Antibody Fv design against an inorganic diphosphatase

The target is an inorganic diphosphatase from the Terrabacteria group: MENYLGKRVNVIIDRPLGSNHPKYNLIYTLNYGYIPNTISGDGKEFDCYIIGEFEPLKKYEGYVVAIIKRENDVEDKLVVCREFNKYNKDQIKSLVEFQERFFKSQVVTMIK

The starting Fv, with heavy (H:) and light (L:) chains each numbered sequentially, is: VH: QVQLQQSGAELVKPGASVKLSCKASGYTFTIYATNWVRQRPEQGLEWIGWILPVMGQIQYNEKFKGKATLTTDTSSSTAYMQLSRLTSEDSAVYFCARRLFDDPLDYWGQGTLVTVSA VL: DIVMTQSPATLSVTPGDRVSLSCRASQSLGRYFHWYQQKSHESPRLLIKYIKSRESGIPSRFSGSGSGSDFTLSINSVEPEDVGVYYCQNNLTAPLTFGAGTKLELK

This is the structural model for those sequences.
Amino acid sequence: MENYLGKRVNVIIDRPLGSNHPKYNLIYTLNYGYIPNTISGDGKEFDCYIIGEFEPLKKYEGYVVAIIKRENDVEDKLVVCREFNKYNKDQIKSLVEFQERFFKSQVVTMIK
Amino acid sequence: QVQLQQSGAELVKPGASVKLSCKASGYTFTIYATNWVRQRPEQGLEWIGWILPVMGQIQYNEKFKGKATLTTDTSSSTAYMQLSRLTSEDSAVYFCARRLFDDPLDYWGQGTLVTVSA
Amino acid sequence: DIVMTQSPATLSVTPGDRVSLSCRASQSLGRYFHWYQQKSHESPRLLIKYIKSRESGIPSRFSGSGSGSDFTLSINSVEPEDVGVYYCQNNLTAPLTFGAGTKLELK
């Protein structure tokens, strides 16, 4: 998890920006997807948020700039974008709040 | 130690209603959708619906609308399913199982046998 | 509704056999596809999640493969304890339909 901070990754988007979640009353205000061929703590591929992109995407290559640490038995999420140090913790938290508001979570970055 | 403990077997008459319970422990109940699944004798699994407290959202399989009613009591971490206007076709084992958003049904209750007999 | 079609309905095997169970969805599911195992007189249990990821505690003889709408569960050397019914599931959109199941039994 933390060992992914700063790494370049390829993301497959399965929740494009602007899309409705097919099961819940939830609209994705950013691109959301997963990193293929990764294994998280629960045995599935890592899910991640794409920030700093303003069109719906099918795939993305970028850097892991943060981790969303969810409390309790809930899997953490990665945050990916093209630029290091463009977004601080509060900005990242604001960008992911549309989904993270349902969890108790913290933003962890490389620097802090 | 995630656990979903279901209520005991029910023997009921046609036309009656029954309320099944599924008590959760070992996890944050409100962020998981509690799903209900029916298995009739010698048959496969039928998804009935889910209830998700944190979003206040319920989803039913259209086949079970009007038959099943899902509720929760978050103070006791318990999900309920009421089955109404029972017929012999409703005789089955009913499972509860949890799901975190898009994740699979990773933990299941032991099932509750409902028998509808005249 | 997404229809999940499993084949074969029943598979009779000898311990040590390599077997494959097929599941086809009526539309693409992406990665939102899972396998469950149900042994006699037990609750179903999660076996393979997101097409290919084994759930914790599942033996390595089980593997999943496929993409889109065609999925396969493989058991590379069947053990007697593997007897039961295997269900695939659409987890993309409601109703979260299951396949009819493949019953694995010993010859």
């Amino acid at each position: 998890m933390e060992n992914y901070l700063g790494k370049r990754v390829n993301v497959i988007i399965d929740r494009p920006l602007g899309s409705n979640h097919p099961k819940y009353n939830l609209i994705y205000t950013l691109n959301y997807g997963y990193i293929p061929n990764t294994i998280s703590g629960d045995g599935k591929e890592f899910d991640c948020y794409i920030i700093g992109e303003f069109e719906p995407l099918k795939k993305y290559e970028g850097y892991v700039v943060a981790i969303i640490k969810r409390e309790n038995d809930v899997e953490d999420k990665l945050v990916v974008c093209r630029e290091f140090n463009k977004y601080n913790k509060d900005q990242i938290k604001s960008l992911v709040e549309f989904q993270e508001r349902f969890f108790k979570s913290q933003v962890v970055t490389m620097i802090k | 130690q995630v656990q979903l403990q279901q209520s005991g077997a029910e023997l009921v008459k046609p036309g009656a209603s029954v309320k099944l319970s599924c008590k959760a422990s070992g996890y944050t109940f409100t962020i998981y959708a509690t799903n209900w699944v029916r298995q009739r004798p010698e048959q496969g699994l039928e998804w009935i619906g889910w209830i998700l407290p944190v979003m206040g959202q319920i989803q039913y399989n259209e086949k079970f609308k009007g038959k099943a009613t899902l509720t929760t009591d978050t103070s006791s971490s318990t999900a309920y399913m009421q089955l109404s206007r029972l017929t012999s076709e409703d005789s089955a084992v009913y499972f509860c199982a949890r799901r975190l958003f898009d994740d699979p049904l990773d933990y299941w209750g032991q099932g509750t046998l409902v028998t509808v007999s005249a | 509704d997404i229809v999940m079609t499993q084949s074969p309905a029943t598979l009779s095997v000898t311990p040590g056999d390599r077997v494959s169970l097929s599941c086809r969805a009526s539309q693409s599911l992406g990665r939102y596809f899972h396998w469950y195992q149900q042994k006699s007189h037990e609750s179903p249990r999660l076996l393979i999640k997101y097409i290919k990821s084994r759930e914790s505690g599942i033996p390595s003889r089980f593997s999943g493969s496929g993409s889109g709408s065609d999925f396969t569960l493989s058991i590379n050397s069947v053990e007697p304890e593997d007897v039961g019914v295997y269900y695939c599931q659409n987890n993309l959109t409601a109703p979260l339909t299951f396949g009819a199941g493949t019953k694995l039994e010993l010859k």

Everything said here about structures and binding comes from computation rather than measurement.

The first variant makes the substitution L:T93->S in CDR-L3, where the threonine hydrogen-bonds to the backbone of target P22 (residues without a prefix are the target's). It ranks about level with the starting design, which stays in place. Serine only grazes P22 and K23, and L:L96 stops packing against K23, so neither contact seems essential.

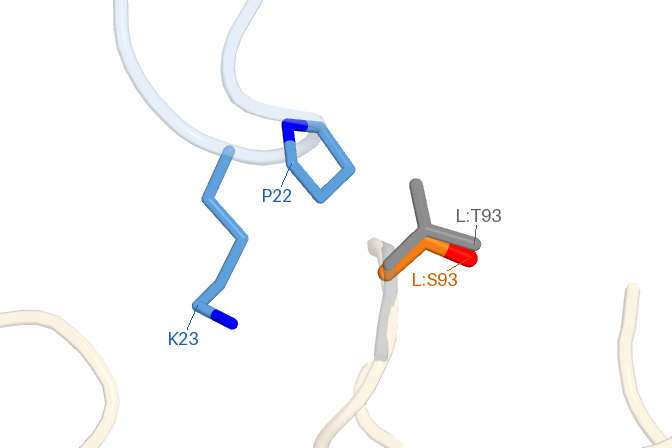
L:T93->S beside target P22 and K23, with the old side chain gray, the new one orange and target residues blue. Throughout, dashed lines are the polar contacts of just the one model drawn; a bond that most other predictions lack is treated as absent in the text.

In CDR-L2, L:Y50->H replaces a tyrosine that lies against K44 and hydrogen-bonds to it. Predicted affinity hardly moves, and the tyrosine stays. Histidine makes no lasting contact. H:D103 loses its salt bridge to K44 but also its unfavorable closeness to D42, L:K49 loses a hydrogen bond, and L:R31 gains a salt bridge to E45. These changes may roughly cancel.

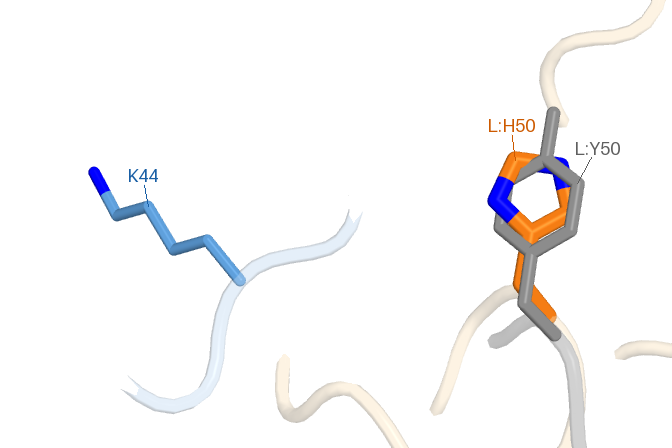
L:Y50->H with target K44.

H:Y32->T changes a CDR-H1 tyrosine that has no steady contact with the target. The variant ranks far worse, and no reliable complex is predicted. Contacts do not explain this, though the ring may support the neighboring loops.

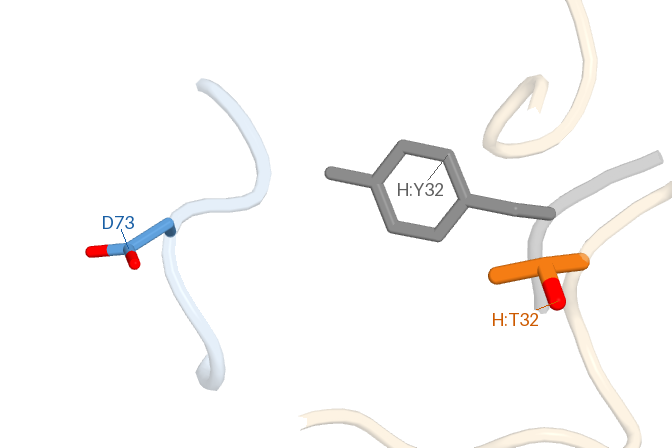
H:Y32->T with target D73.

Next, H:G26->R and H:D102->V are made together. The CDR-H1 glycine has no regular contact, while the CDR-H3 aspartate forms salt bridges with R15 and K23 and a hydrogen bond with H21. A much weaker binder is expected, with no dependable placement on the target. Putting a greasy side chain among positive charges is a plausible cause, but losing a flexible glycine could also matter.

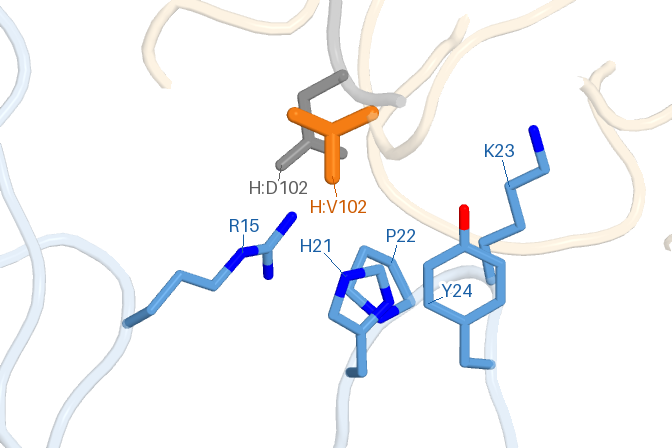
H:D102->V with target R15, H21, P22, K23 and Y24.

H:V54->T alters a CDR-H2 valine that rests against F102. This is expected to reduce affinity sharply, and the modelled binding position becomes uncertain. Threonine has nearly the shape of valine but trades a methyl for a hydroxyl, which suggests that the contact needs to be nonpolar.

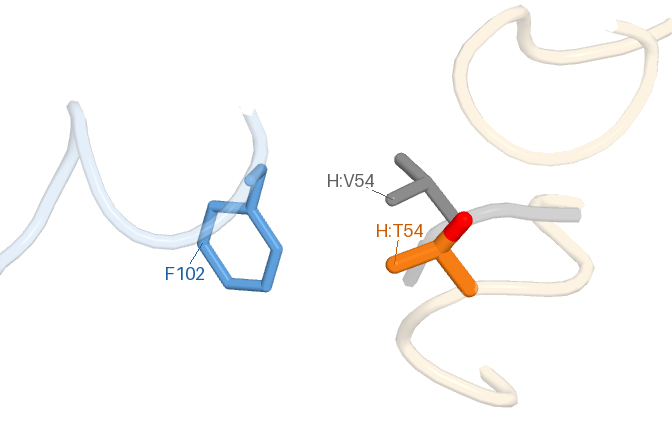
H:V54->T with target F102.

In the same loop, H:L52->Y replaces a leucine packed against Y24. The variant ranks far below the starting design and yields no trustworthy complex. With H:W50, H:M55 and H:F101 also gathered around Y24, there may be no room for another ring.

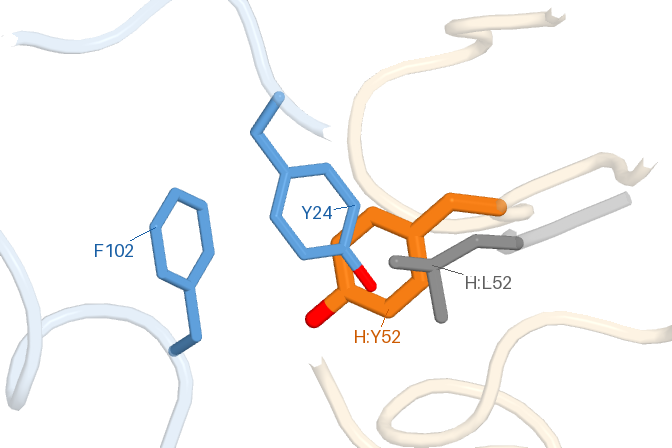
H:L52->Y with target Y24 and F102.

H:R99->Q changes a CDR-H3 arginine that lies along K23 and hydrogen-bonds to Y24. The variant is expected to be a stronger binder and becomes the best design so far. Glutamine only brushes those residues. L:N91 gains a hydrogen bond to K23 and H:M55 packs against N25, while L:L92 and L:L96 loosen their hold on K23. Removing a positive charge from beside a lysine probably outweighs the lost contacts.

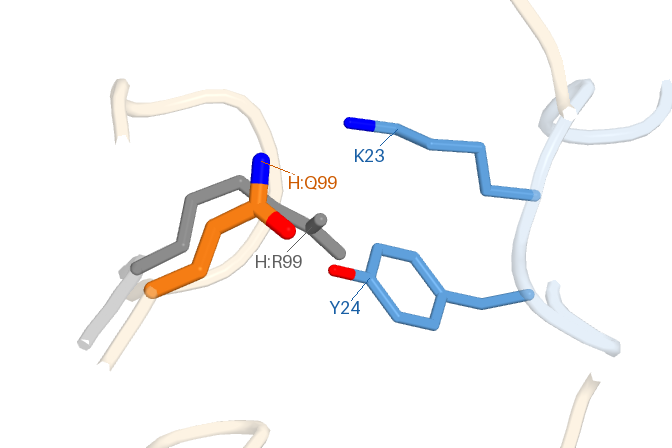
H:R99->Q with target K23 and Y24.

On this new background, H:D102->E lengthens the acid that engages R15, K23 and H21. It ranks worse, so aspartate is retained. Glutamate keeps only the salt bridge to R15. The charge is unchanged, so the extra methylene likely carries the carboxylate away from the spot where it can also reach the other partners.

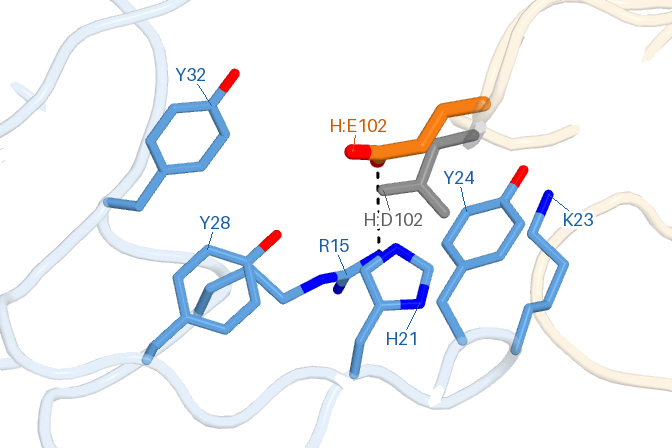
H:D102->E among target R15, H21, K23, Y24, Y28 and Y32.

L:S53->F and L:L92->N come as a pair. The CDR-L2 serine hydrogen-bonds to the backbone of G43, and the CDR-L3 leucine sits at the fringe of P22 and K23. Together they are expected to enhance affinity, and both enter the best design so far. Phenylalanine spreads over G43, K44 and E45, while asparagine remains peripheral. H:D103 parts from both D42 and K44, and L:R31 ends up near the like charge of K44. The ring's broader packing is a reasonable explanation, although neither substitution is tested alone.

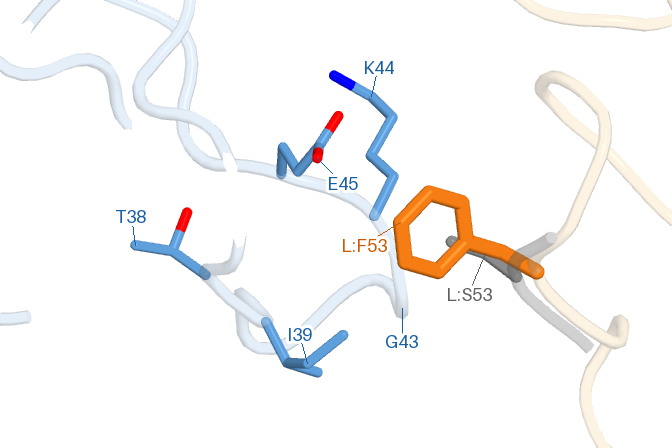
L:S53->F with target T38, I39, G43, K44 and E45.

L:T93->S is now made on this background, where the threonine only skims P22 and K23. The ranking is essentially unchanged, and threonine stays. Serine is just as loosely engaged, so the methyl group appears to matter little.

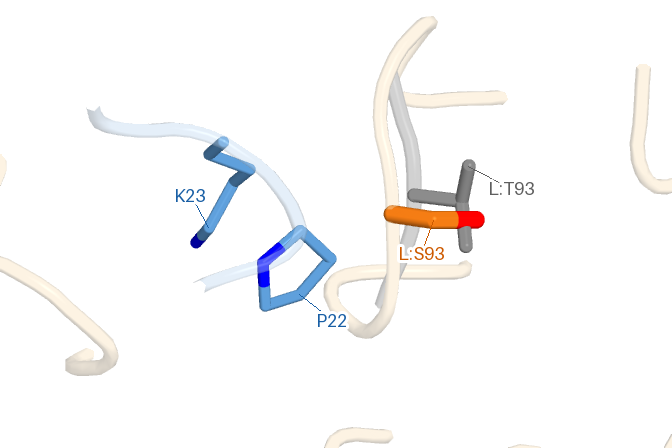
L:T93->S with target P22 and K23.

Another variant combines H:V54->I, at the F102 contact, with L:N92->Y, at the edge of P22 and K23. No real change in affinity is expected, and neither is adopted. Isoleucine still packs against F102, and tyrosine lightly touches R15, P22 and K23. H:D103 regains its salt bridge to K44, and L:T93 its hydrogen bond to P22. Set beside the threonine result, this fits a need for a nonpolar side chain at H:54, with some freedom in size.

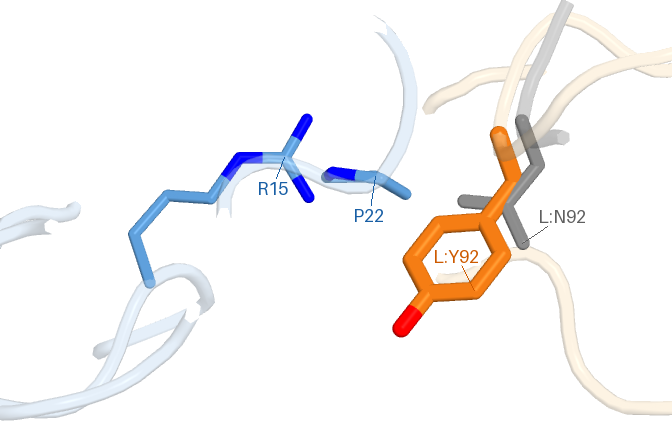
L:N92->Y with target R15 and P22.

L:R31->E reverses the charge of a CDR-L1 arginine that forms salt bridges with D14 and D47, packs against Y34 and lies near K44. The variant ranks far worse than the best design so far. Glutamate still touches Y34 but sits close to D14 and E45, and H:D103 again approaches D42. Attraction to an acidic patch has apparently turned into repulsion.

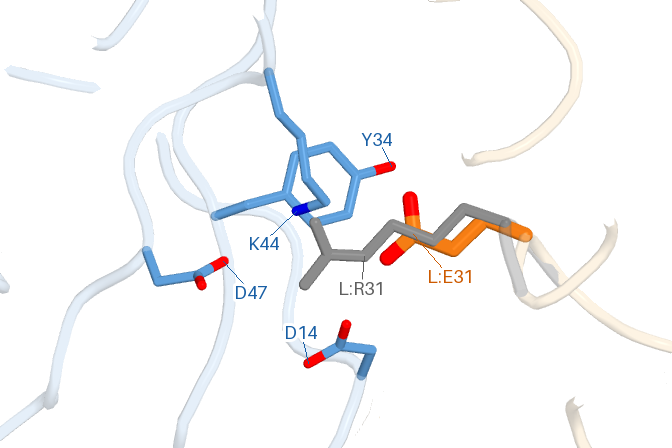
L:R31->E with target D14, Y34, K44 and D47.

H:Q59->E and L:F53->Q change a CDR-H2 glutamine that grazes K23 and the phenylalanine covering G43, K44 and E45. The result is expected to be a weaker binder and is set aside. The glutamate forms no salt bridge with K23, and the new glutamine packs against K44 alone. Reduced coverage of that loop may be responsible, though the added acid could contribute.

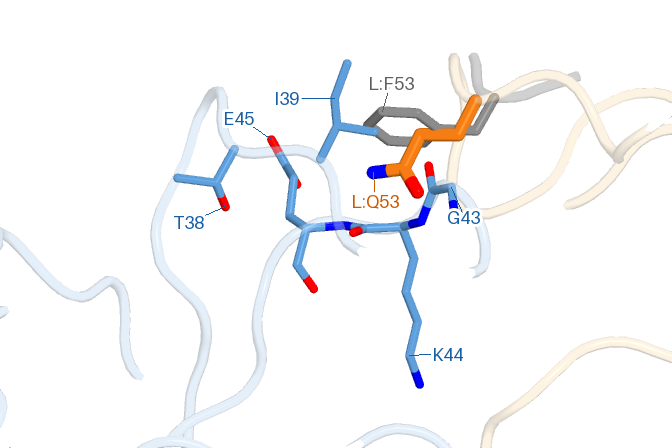
L:F53->Q with target T38, I39, G43, K44 and E45.

In CDR-L3, L:L96->N replaces a leucine that by now has only glancing contact with K23. It ranks about the same, and leucine is kept. Asparagine is equally marginal, so this position seems to add little directly.

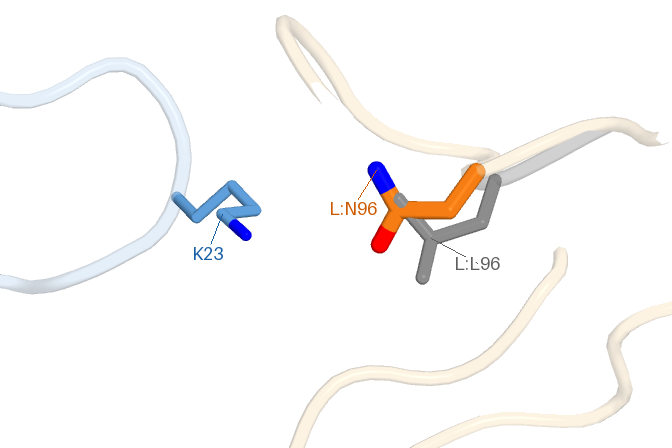
L:L96->N with target K23.

Its neighbor is changed by L:P95->Y, at a proline with no steady target contact. This substitution is expected to enhance affinity and is carried into the best design so far. Tyrosine does not engage the target either, but H:Q99 now hydrogen-bonds to K23, and L:N92 to R15. The effect is presumably indirect: replacing the rigid proline may let CDR-L3 and its neighbors settle differently.

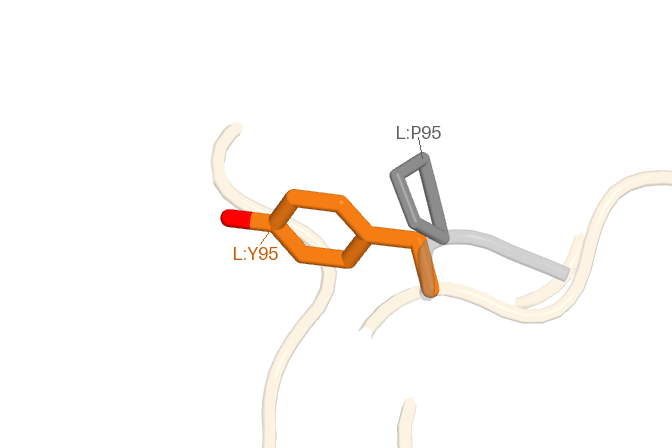
L:P95->Y, with no target residue near enough to be drawn.

H:D102->N removes the charge from the aspartate, which here forms a salt bridge with R15 and both packs against and hydrogen-bonds to H21. The variant ranks far worse. Asparagine hydrogen-bonds to R15 and H21, but the salt bridge is gone. The surroundings shift too: H:W50 and H:Q57 lose their packing on Y24, while H:I31 and H:F101 find new contacts. Taken with the glutamate variant, this suggests that both charge and length matter.

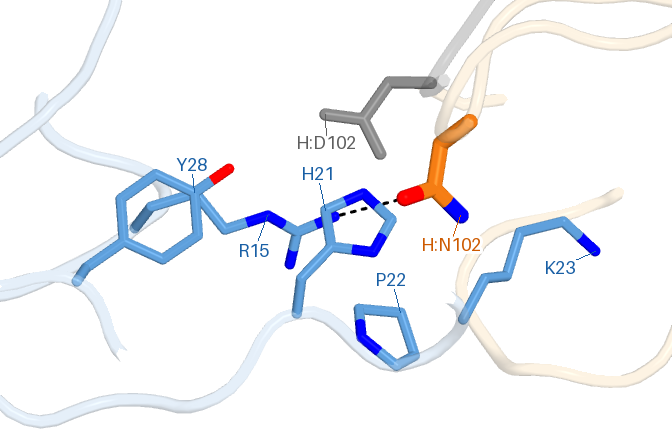
H:D102->N with target R15, H21, P22, K23 and Y28.

H:L100->V and L:F53->K are made together. The CDR-H3 leucine packs against V74 and F103, and the phenylalanine now covers I39 as well as G43, K44 and E45. A large drop in affinity is expected, so both stay as they were. The shorter valine reaches F103 but not V74. Lysine forms a salt bridge with E75 but gives up the ring's packing, and L:K49 and L:Y50 lose their contacts with the same loop. Lost packing at either site could account for the result.

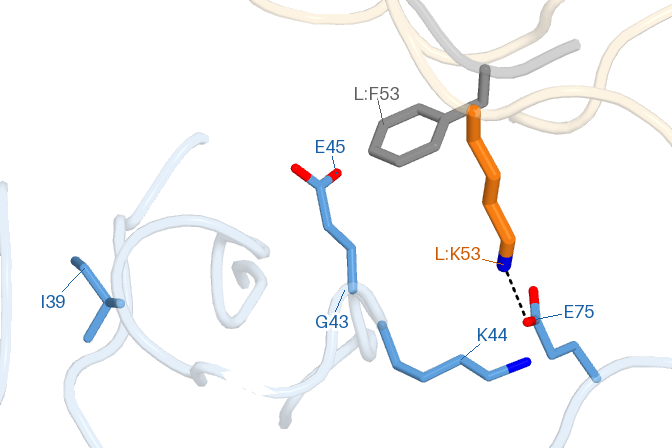
L:F53->K with target I39, G43, K44, E45 and E75.

L:R31->S shortens and neutralizes the arginine that pairs with D14 and D47 and lies against Y34. The variant is expected to be a much weaker binder. Serine scarcely reaches D14, and a new salt bridge from L:K49 to D42 does not make up the difference. Since serine brings no repulsion, the arginine's own interactions appear to be important.

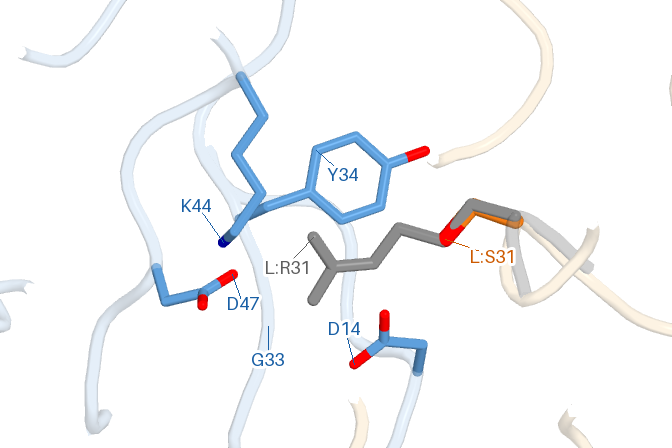
L:R31->S with target D14, G33, Y34, K44 and D47.

The best design overall carries H:R99->Q, L:S53->F, L:L92->N and L:P95->Y. It ranks far better than the start, and its interface is predicted with confidence. Its sequence is: VH: QVQLQQSGAELVKPGASVKLSCKASGYTFTIYATNWVRQRPEQGLEWIGWILPVMGQIQYNEKFKGKATLTTDTSSSTAYMQLSRLTSEDSAVYFCARQLFDDPLDYWGQGTLVTVSA VL: DIVMTQSPATLSVTPGDRVSLSCRASQSLGRYFHWYQQKSHESPRLLIKYIKFRESGIPSRFSGSGSGSDFTLSINSVEPEDVGVYYCQNNNTAYLTFGAGTKLELK

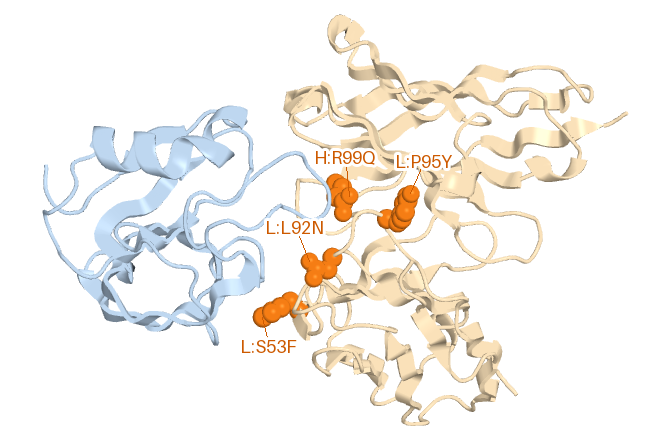
The final complex, with the target pale blue, the binder pale orange and the side chains that differ from the start as orange spheres.

For this target, the predictions favor two charged anchors: arginine at L:31, facing D14 and D47, and aspartate at H:102, facing R15 and H21. Beside K23, they prefer neutral glutamine to arginine at H:99. The aromatic patch of Y24, F102 and F103 is met by nonpolar heavy-chain residues, with leucine favored at H:52 and valine or isoleucine at H:54. H:W50, H:M55 and H:F101 also pack there but were never varied. Phenylalanine at L:53, over the G43 to E45 loop, and leucine at H:100, against V74 and F103, look favorable, although that evidence comes only from paired substitutions.

Away from direct contact, the predictions favor tyrosine at both H:32 and L:95, while L:50, L:93 and L:96 tolerate the changes tried. They argue against removing or reversing an anchor's charge, lengthening the acid at H:102, placing a hydroxyl against F102, and crowding Y24 with a larger residue at H:52.